Reading the interface of a minibinder against RimM

The binder covers a stretch of the ribosome maturation factor RimM, from Bacteroidota, where exposed strands meet short helices and their connecting loops. The surface is largely nonpolar, with acidic side chains at one edge and free backbone groups at another. Every structure and outcome described here is a computational prediction, with no measurement behind it.

Target sequence: MENNFTTVGKIGKPHGTSGAFNFSLHFEMASDELPPAFYVNSAKDILPYFPMEVNFKNDTSGFMFFEGIETKEQSAALANASLMIKEADFDKYFIREEEENFDGFEVEDKVLGNLGKVIETTDNTVQTVLSILVNGKEVMFPLVDAFVIKVDYTNQKLFLNLPEGLIEAYTQHNEERDED

Starting design, a minibinder of 64 residues: RRIETYTREELDALATVLSRLPIPGEDIYWVVVEFPDGRRTGFLDYPDPAAMPNPGKYAVFRIP

Predicted starting complex, target first:
């Protein structure tokens, strides 16, 4: 099979008697939509299952139905199995944990050059915010597509295009307080 | 990691805006503020309140 699969979650115990099952996801969703299909390893075969009636308890867990899984016995047969998707579809539906931790990455700005290393990555499932240290001052900015030229995971480098004035907003002295 | 949420009224009372930076190609701003103790941090500001992830609540990053 030419497709590579990756694990994104786990099937839990049956939920009720009509084929629903509890689930958990290992990653935050990239959008409010789940993949149209999950793949489950069953007796050496990887088989597609199609979610219906998904009910979230929190951001990463809940219960759902698969099409054709209609009894407690059928859902119990899937318990503890990994929920997988095609690797090529991962970024469409899920946020990579490694992409959400850039601590220690070098930052290279298109205009300003090397700005040092990321000292902290903060992620709240809505937005990633990075902190860097510039002349002893902590500078924070959101990691949005508009700021990103390239991410080099191999060399741990971020190539960015930060807006003019961002660094200065954190590093500039308040000259108004020195009125003499 | 520390993140605190504020209403806009709370932020306006507690912090001074130093810069409001537009994010190119998006209808949002990165707002840099200074708290009374001199610390500087930022939050996302949405001109359309319906686009906020938590309506009426602003996530302020790396609070002391």
């Amino acid at each position: 099979m030419e497709n590579n699969f990756t694990t994104v979650g786990k099937i839990g115990k049956p939920h009720g008697t009509s084929g629903a099952f509890n689930f958990s996801l290992h990653f935050e969703m990239a959008s409010d939509e789940l993949p149209p299909a999950f793949y489950v390893n069953s007796a050496k075969d990887i088989l597609p299952y199609f979610p219906m009636e998904v009910n979230f308890k929190n951001d990463t867990s809940g219960f759902m139905f698969f099409e054709g899984i209609e009894t407690k016995e059928q859902s119990a047969a899937l318990a503890n199995a990994s929920l997988m998707i095609k690797e090529a579809d991962f970024d469409k539906y899920f946020i990579r944990e490694e992409e959400e931790n850039f601590d220690g990455f070098e930052v290279e700005d298109k205009v300003l050059g090397n700005l040092g290393k990321v000292i902290e990555t903060t992620d709240n499932t809505v937005q990633t915010v990075l902190s860097i240290l510039v002349n002893g001052k902590e500078v924070m900015f959101p990691l949005v597509d508009a700021f990103v030229i390239k991410v080099d995971y191999t060399n741990q480098k971020l190539f960015l295009n930060l807006p003019e004035g961002l660094i200065e907003a954190y590093t500039q002295h308040n000259e108004e307080r020195d009125e003499d | 990691r520390r993140i605190e949420t504020y209403t806009r009224e709370e932020l306006d009372a507690l912090a001074t805006v130093l810069s409001r930076l537009p994010i190119p190609g998006e209808d949002i701003y990165w707002v840099v503020v200074e708290f009374p103790d001199g610390r500087r941090t930022g939050f996302l500001d949405y001109p359309d309140p319906a686009a906020m992830p938590n309506p009426g609540k602003y996530a302020v990053f790396r609070i002391p």

In the starting model, binder Trp30 lies against target Val129, Met140, Phe141 and Pro142, and hydrogen-bonds to the Met140 backbone and to Tyr170. Other binder strands and loops spread around it. Mutations always refer to the binder, and each variant is made from and compared with the incumbent, the best design up to that point.

The first variant combines p.Glu26Leu, in a loop with no steady target contact, and p.Leu44Met, at a strand position resting on target Gln127 and Pro142. It is level with the incumbent by the score and is not kept. Leu26 also makes no lasting contact, while Met44 retains only Pro142. Exchanging one nonpolar side chain for another at position 44 appears tolerable.

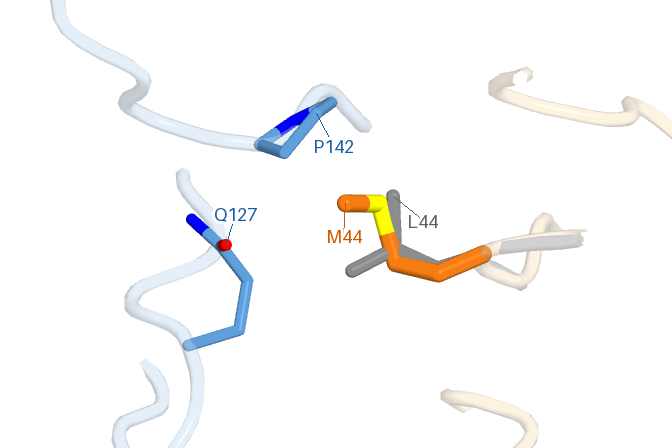
Close-up of p.Leu44Met with target Gln127 and Pro142, showing the old side chain in gray, the new one in orange and target residues in blue. Each close-up shows one of several predicted models, with close polar atoms joined by dashes; the discussion ignores those that don't recur across predictions.

Next come p.Val32Arg, p.Phe61Tyr and p.Arg62Tyr, all in strands. Val32 packs against target Ala169 and Tyr170, Phe61 against Thr122 and Val129, and Arg62 touches Met140 and forms salt bridges with Glu120 and Glu138. By the score, this variant is far inferior. No reliable pose emerges. Adding polar groups at nonpolar sites while removing a charge pairing could explain this, though the effects cannot be separated.

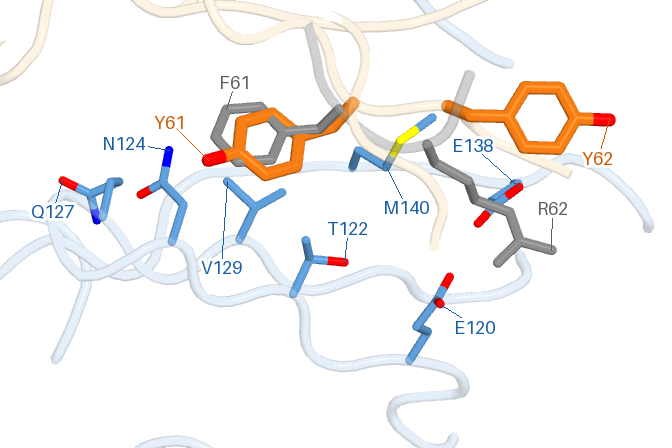
Mutations p.Phe61Tyr and p.Arg62Tyr, laid onto the earlier pose, near target Glu120, Thr122, Val129 and Glu138.

Another variant carries p.Pro24Trp, p.Val32Met and p.Arg40Val. Loop residue Pro24 touches target Ala146, and Val32 meets Ala169 and Tyr170. Arg40, on a strand, lies against target Tyr170 and hydrogen-bonds to the backbone of Ala169, Tyr170 and Gln172. The result is far inferior by the score, and its placement is uncertain. Valine cannot supply those side-chain bonds, and the larger residues at 24 and 32 may crowd the interface.

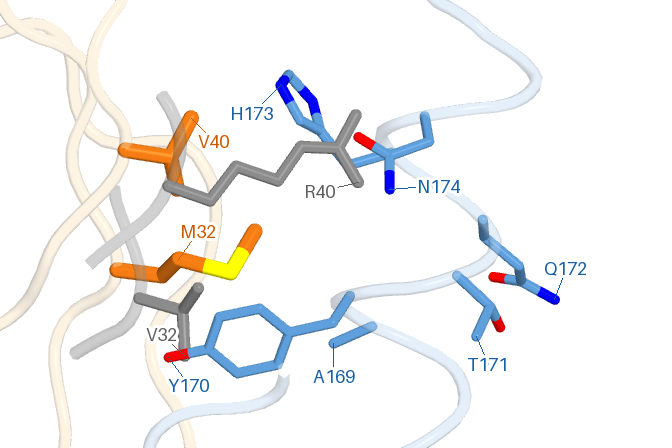
Mutations p.Arg40Val and p.Val32Met beside the target segment from Ala169 to Asn174.

The pair p.Leu18Phe and p.Arg40Phe replaces a strand leucine that only grazes target Ala169, along with the backbone-bonding arginine. This variant is inferior by the score. Phe18 reaches target Ala169 and His173, Phe40 rests on His173 and Asn174, and binder Phe61 gains Gln127. In this setting, the added packing apparently does not repay the lost hydrogen bonds.

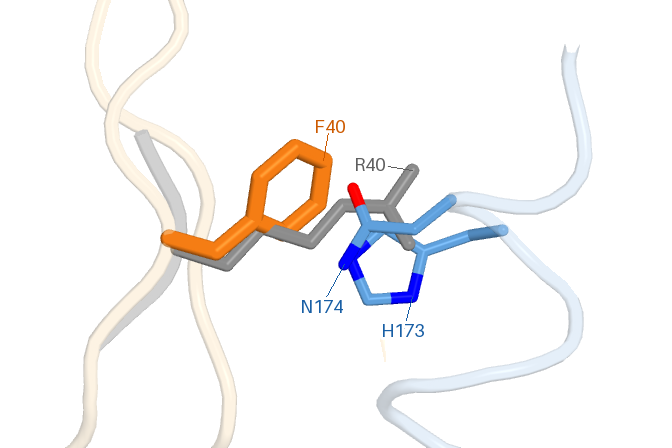
Mutation p.Arg40Phe with target His173 and Asn174, the old binder laid onto the new pose.

With p.Thr41Ile and p.Phe61Glu, the changes fall on strand residues touching target Met140 and the Thr122–Val129 patch, respectively. The score places the variant far below the incumbent, and the model finds no dependable binding position. Glutamate is a plausible cause, since it would bring a negative charge to a mostly nonpolar patch near target Glu120, but Ile41 may contribute.

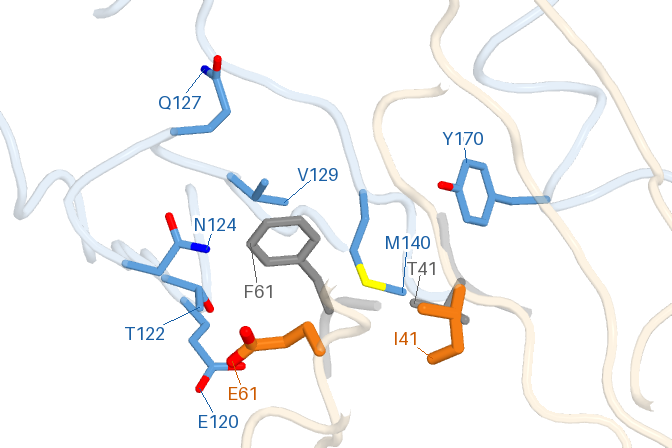
Mutations p.Phe61Glu and p.Thr41Ile, laid onto the earlier pose, near target Glu120, Thr122, Val129 and Met140.

Mutation p.Trp30Arg replaces the central ring over target Val129 and Met140 to Pro142, while p.Arg40Ala shortens the side chain bonded to the backbone around Tyr170. Together they are far inferior by the score. The complex cannot be modelled with confidence. Arginine is probably a poor substitute for a broad ring on nonpolar ground, and alanine cannot replace the neighbouring hydrogen bonds.

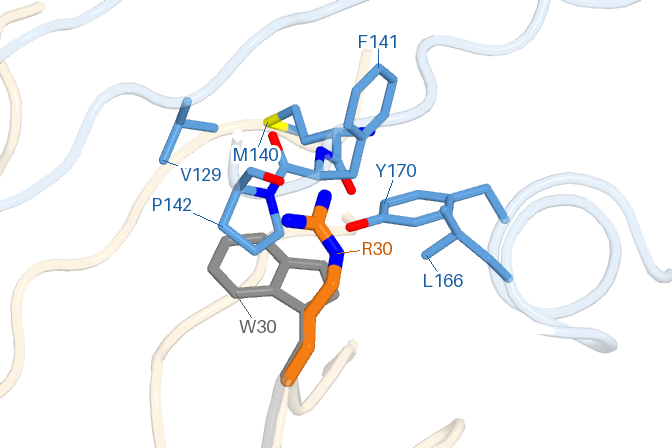
Mutation p.Trp30Arg, laid onto the earlier pose, with target Val129, Met140, Pro142 and Tyr170.

The following variant joins p.Leu18Pro, at the strand position brushing target Ala169, to p.Pro53Leu, in a loop touching Val126. It proves far inferior by the score. Neither new residue holds a contact, and the pose shifts: binder Ile3 leaves target Thr122 and Asn124, Leu21 leaves Leu166, and Phe61 moves to Gly165, Leu166 and Ala169. Proline lacks a backbone hydrogen-bond donor and may disrupt the strand, while the loop may miss its own proline's rigidity.

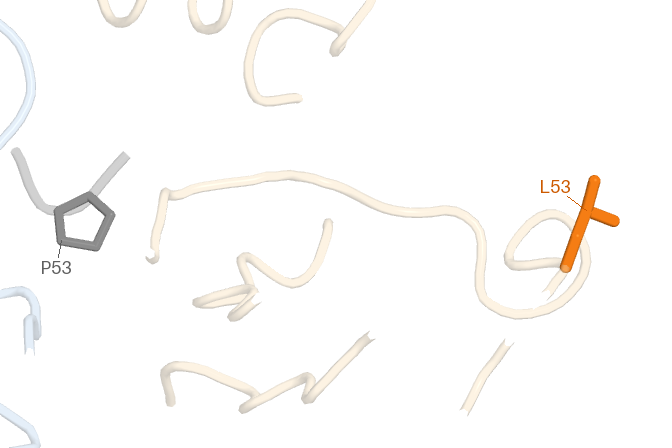
Mutation p.Pro53Leu, the old binder laid onto the new pose, with no target residue close enough to draw.

In p.Leu21Phe with p.Asn54Ala, the strand leucine starts against target Leu166, and the loop asparagine has no stable partner. This variant is superior by the score and becomes the incumbent, carrying both mutations forward. Phe21 spreads over target Pro163, Gly165, Leu166 and Ala169, while Ala54 makes no steady contact. The wider packing could help, but so could an effect of alanine on the binder's loop, so neither earns the credit alone.

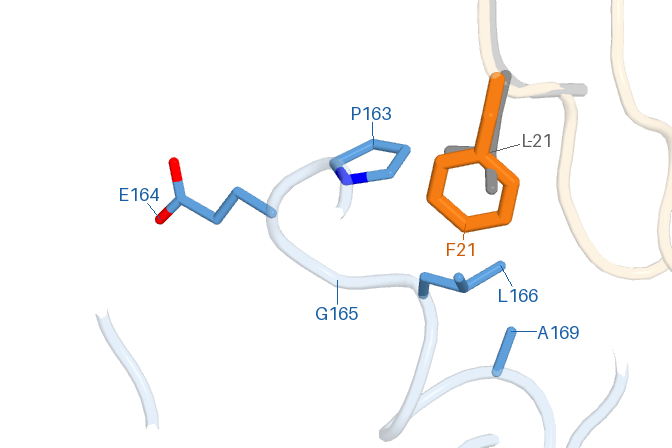
Mutation p.Leu21Phe with target Pro163, Gly165, Leu166 and Ala169, the old binder laid onto the new pose.

Mutations p.Pro53Met and p.Pro55Ser alter that same loop, where Pro53 touches target Val126 and Pro55 has no regular contact. By the score, the pair is inferior. Neither replacement settles on the target, and binder Thr41 loses Met140. Removing the prolines may leave the loop too flexible.

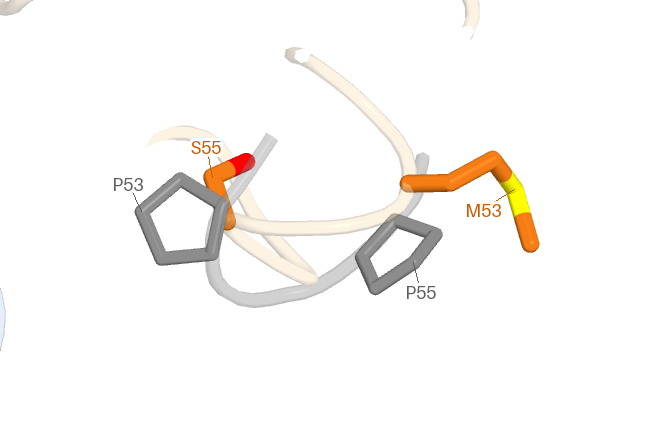
Mutations p.Pro53Met and p.Pro55Ser, the old binder laid onto the new pose, with no target residue within drawing range.

Three strand positions change with p.Ile3Met, p.Ala59Tyr and p.Phe61Pro. Ile3 contacts target Thr122 and Asn124, Ala59 skims Asn124, and Phe61 covers Thr122 and Val129. The combination is superior by the score, and all three enter the incumbent. In a shifted pose, Met3 meets target Thr122, Gln127 and Val129, Tyr59 meets Val126 and Gln127, and Pro61 meets Val129 and Met140. Binder Arg62 gives up its salt bridges to Glu120 and Glu138. The smaller residue at 61 may make room for methionine, suggesting a joint repacking.

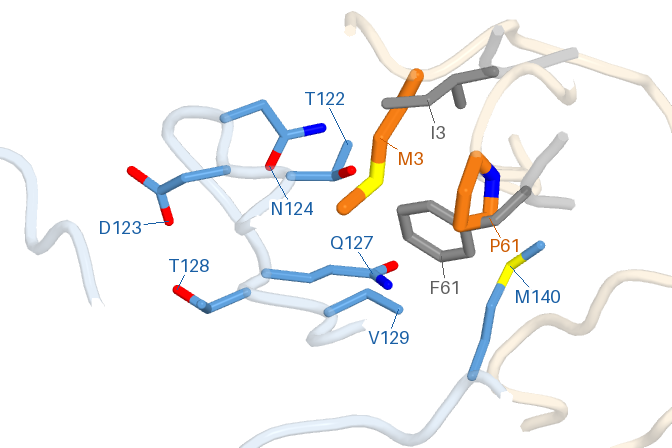
Mutations p.Ile3Met and p.Phe61Pro among target Thr122, Gln127, Val129 and Met140.

On this background, p.Leu18Gln changes the residue just reaching target Ala169. It comes with p.Arg40Tyr, whose arginine now bonds to target Asn174 as well as the backbone around Tyr170. The variant is inferior by the score. Gln18 finds no partner, and Tyr40 packs against target Tyr170 and His173 without those bonds, a loss that may account for some of the decline.

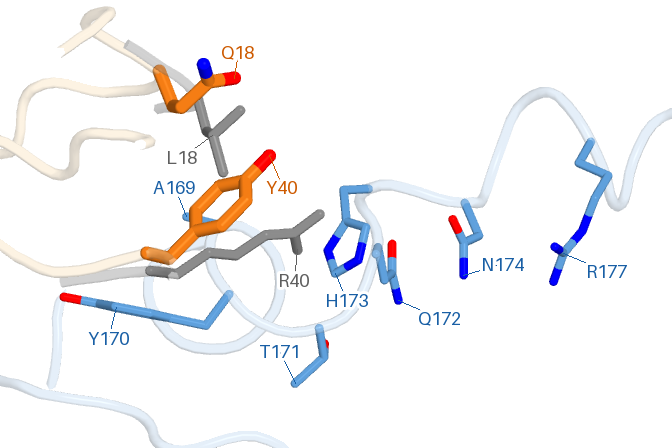
Mutation p.Arg40Tyr near target Ala169, Tyr170, His173 and Asn174.

A further variant combines p.Arg40Phe, at that hydrogen-bonding site, with p.Pro55His and p.Pro61Val. Pro55 now rests on target Asn41, Ile46 and Met84, and Pro61 on Val129 and Met140. The score is essentially unchanged, so the incumbent stays. Phe40 packs on target Tyr170, His173 and Asn174, His55 hydrogen-bonds to Asn41, and Val61 adds Thr122. Binder Thr41 leaves Met140 and takes a backbone bond to Tyr170, while Trp30 loses its bond to Tyr170. Gains and losses may cancel, and Arg40 is evidently replaceable in some combinations.

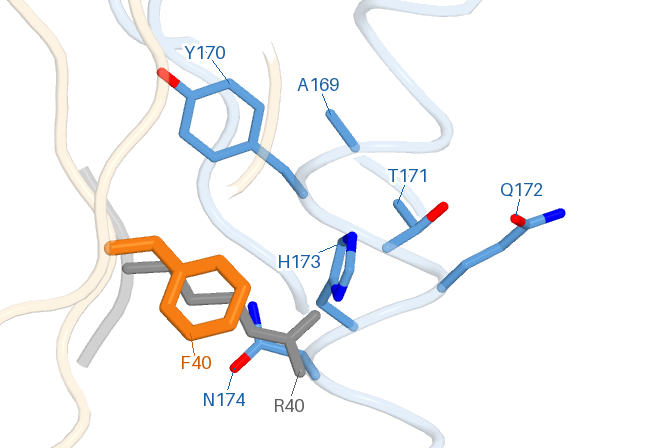
Mutation p.Arg40Phe beside target Tyr170, His173 and Asn174.

Both p.Phe21Trp and p.Pro61Leu enlarge nonpolar residues, the former over target Pro163, Gly165, Leu166 and Ala169, the latter over Val129 and Met140. The variant ties with the incumbent by the score and is set aside. Trp21 keeps the packing and bonds to the target Glu164 backbone, while Leu61 adds Thr122. Both sites seem to accept the bulk, with no net benefit from the extra contacts.

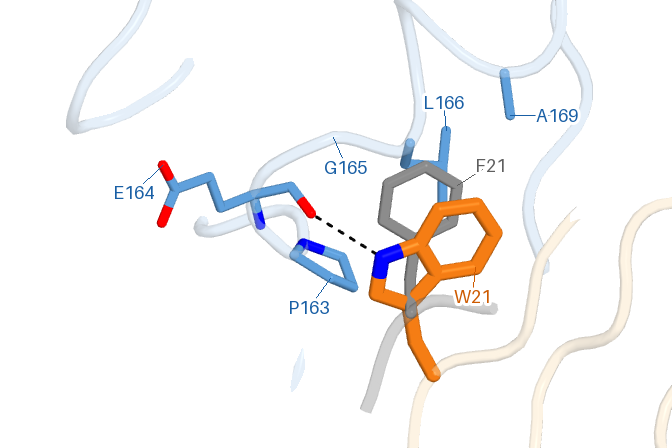
Mutation p.Phe21Trp with the target loop from Pro163 to Gly165, Leu166 and Ala169.

Next are p.Arg1Lys, p.Ile23Met and p.Arg40Lys. Terminal Arg1 now forms salt bridges with target Glu120 and Glu138, loop residue Ile23 packs on Val144 and Phe147, and Arg40 bonds around Tyr170. This set is inferior by the score. Lys1 scarcely reaches the target, and Lys40 keeps a hydrogen bond only to the Tyr170 backbone. Met23 adds target Pro142, but binder Pro24 loses Ala146. Lysine preserves the charge, yet may lack the reach and bonding geometry of arginine.

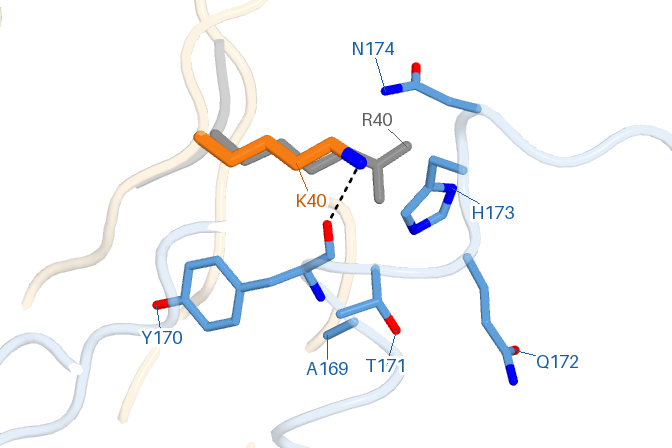
Mutation p.Arg40Lys near target Ala169, Tyr170, Gln172 and Asn174.

Mutations p.Arg1Met, p.Arg40Tyr and p.Pro61Tyr revisit the partners of the target glutamates, the Tyr170 region and the Val129–Met140 patch, respectively. Here the variant is far inferior by the score. Met1 makes no steady contact, and Tyr40 packs without hydrogen bonding. Tyr61 bonds to target Gln127 and covers Thr122 and Val129, while binder Met3 loses Gln127 and Val129. The ring probably competes with methionine, compounding the loss of both arginines.

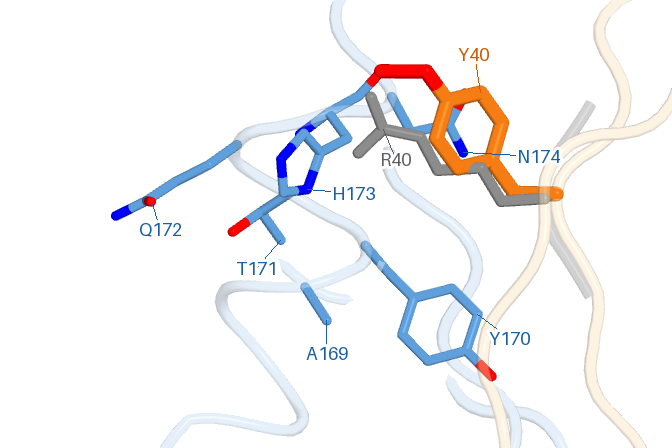
Mutation p.Arg40Tyr against target Tyr170, His173 and Asn174.

On its own, p.Pro53Met replaces the loop proline touching target Val126. It is inferior by the score. Met53 nonetheless packs on target Thr7, His26 and Val126, and its backbone hydrogen-bonds to Thr7. These contacts do not explain the decline. A role for proline in shaping the loop would fit all the substitutions at this position.

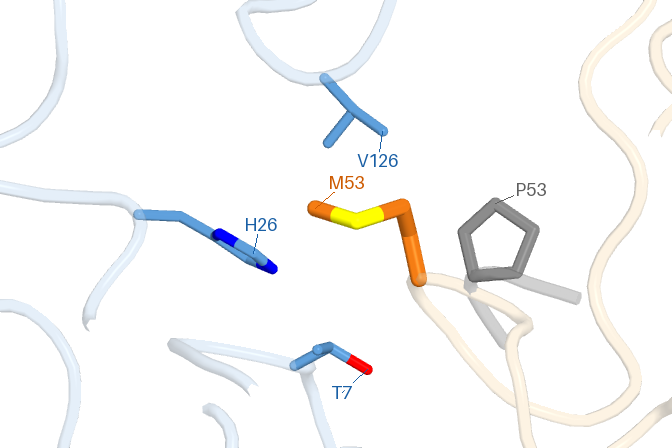
Mutation p.Pro53Met with target Thr7, His26 and Val126.

Another combination is p.Met3Ile, p.Phe21Arg and p.Lys57Leu. Met3 lies on target Thr122, Gln127 and Val129, Phe21 on the patch around Leu166, and loop residue Lys57 lightly touches Asn4. The variant ranks as far inferior by the score and has no trustworthy pose. A charge on the nonpolar patch is a likely problem, although reverting position 3 may also upset the repacked strands.

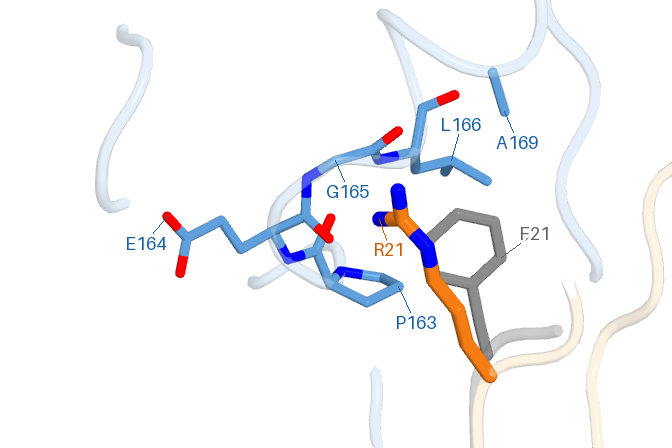
Mutation p.Phe21Arg, laid onto the earlier pose, near target Pro163, Gly165, Leu166 and Ala169.

The single mutation p.Phe21Leu restores the original residue where the ring covers target Pro163, Gly165, Leu166 and Ala169. By the score it is superior, and it becomes the incumbent. Leu21 touches only target Gly165 and Leu166. Elsewhere, binder Met3 gains Thr128, Pro24 moves from Ala146 to Phe147, and the Thr41 backbone bonds to Tyr170. The smaller side chain may let the binder seat better. The earlier gain with phenylalanine may therefore have come from Ala54 or depended on the earlier pose.

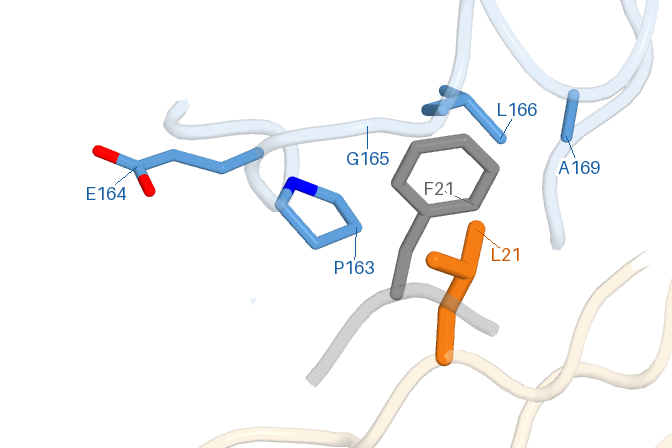
Mutation p.Phe21Leu with target Pro163, Gly165, Leu166 and Ala169.

This is the best design overall, far superior to the start by the score and with a confidently predicted interface. It retains p.Ile3Met, p.Asn54Ala, p.Ala59Tyr and p.Phe61Pro.

Final design: RRMETYTREELDALATVLSRLPIPGEDIYWVVVEFPDGRRTGFLDYPDPAAMPAPGKYYVPRIP

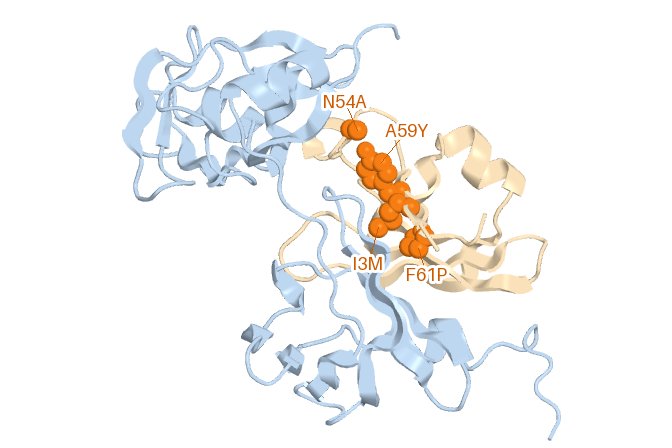
The whole final complex, with the target in pale blue, the binder in pale orange and side chains that differ from the start as orange spheres.

The predictions favor a nonpolar centre, with binder Trp30 over target Val129 and Met140 to Pro142, Val32 against Ala169 and Tyr170, and Ile23 on Val144 and Phe147. Around target Thr122 to Val129, they favor Met3 and Tyr59 together with a nonaromatic, nonpolar residue at 61, whether proline, valine or leucine. At 21, leucine suits target Leu166 better than phenylalanine in the final setting. Pro53 is preferred in the loop by target Val126.

At the edges, the models favor arginine at binder position 1 facing target Glu120 and Glu138, and at 40 facing the Tyr170 backbone, although phenylalanine at 40 is tolerated in one combination. They argue against charges at 21, 30, 32 or 61, tyrosine at 61, and proline at strand position 18, with the caution that each appears only alongside other mutations. Additional contacts alone are a poor guide to predicted binding on this surface.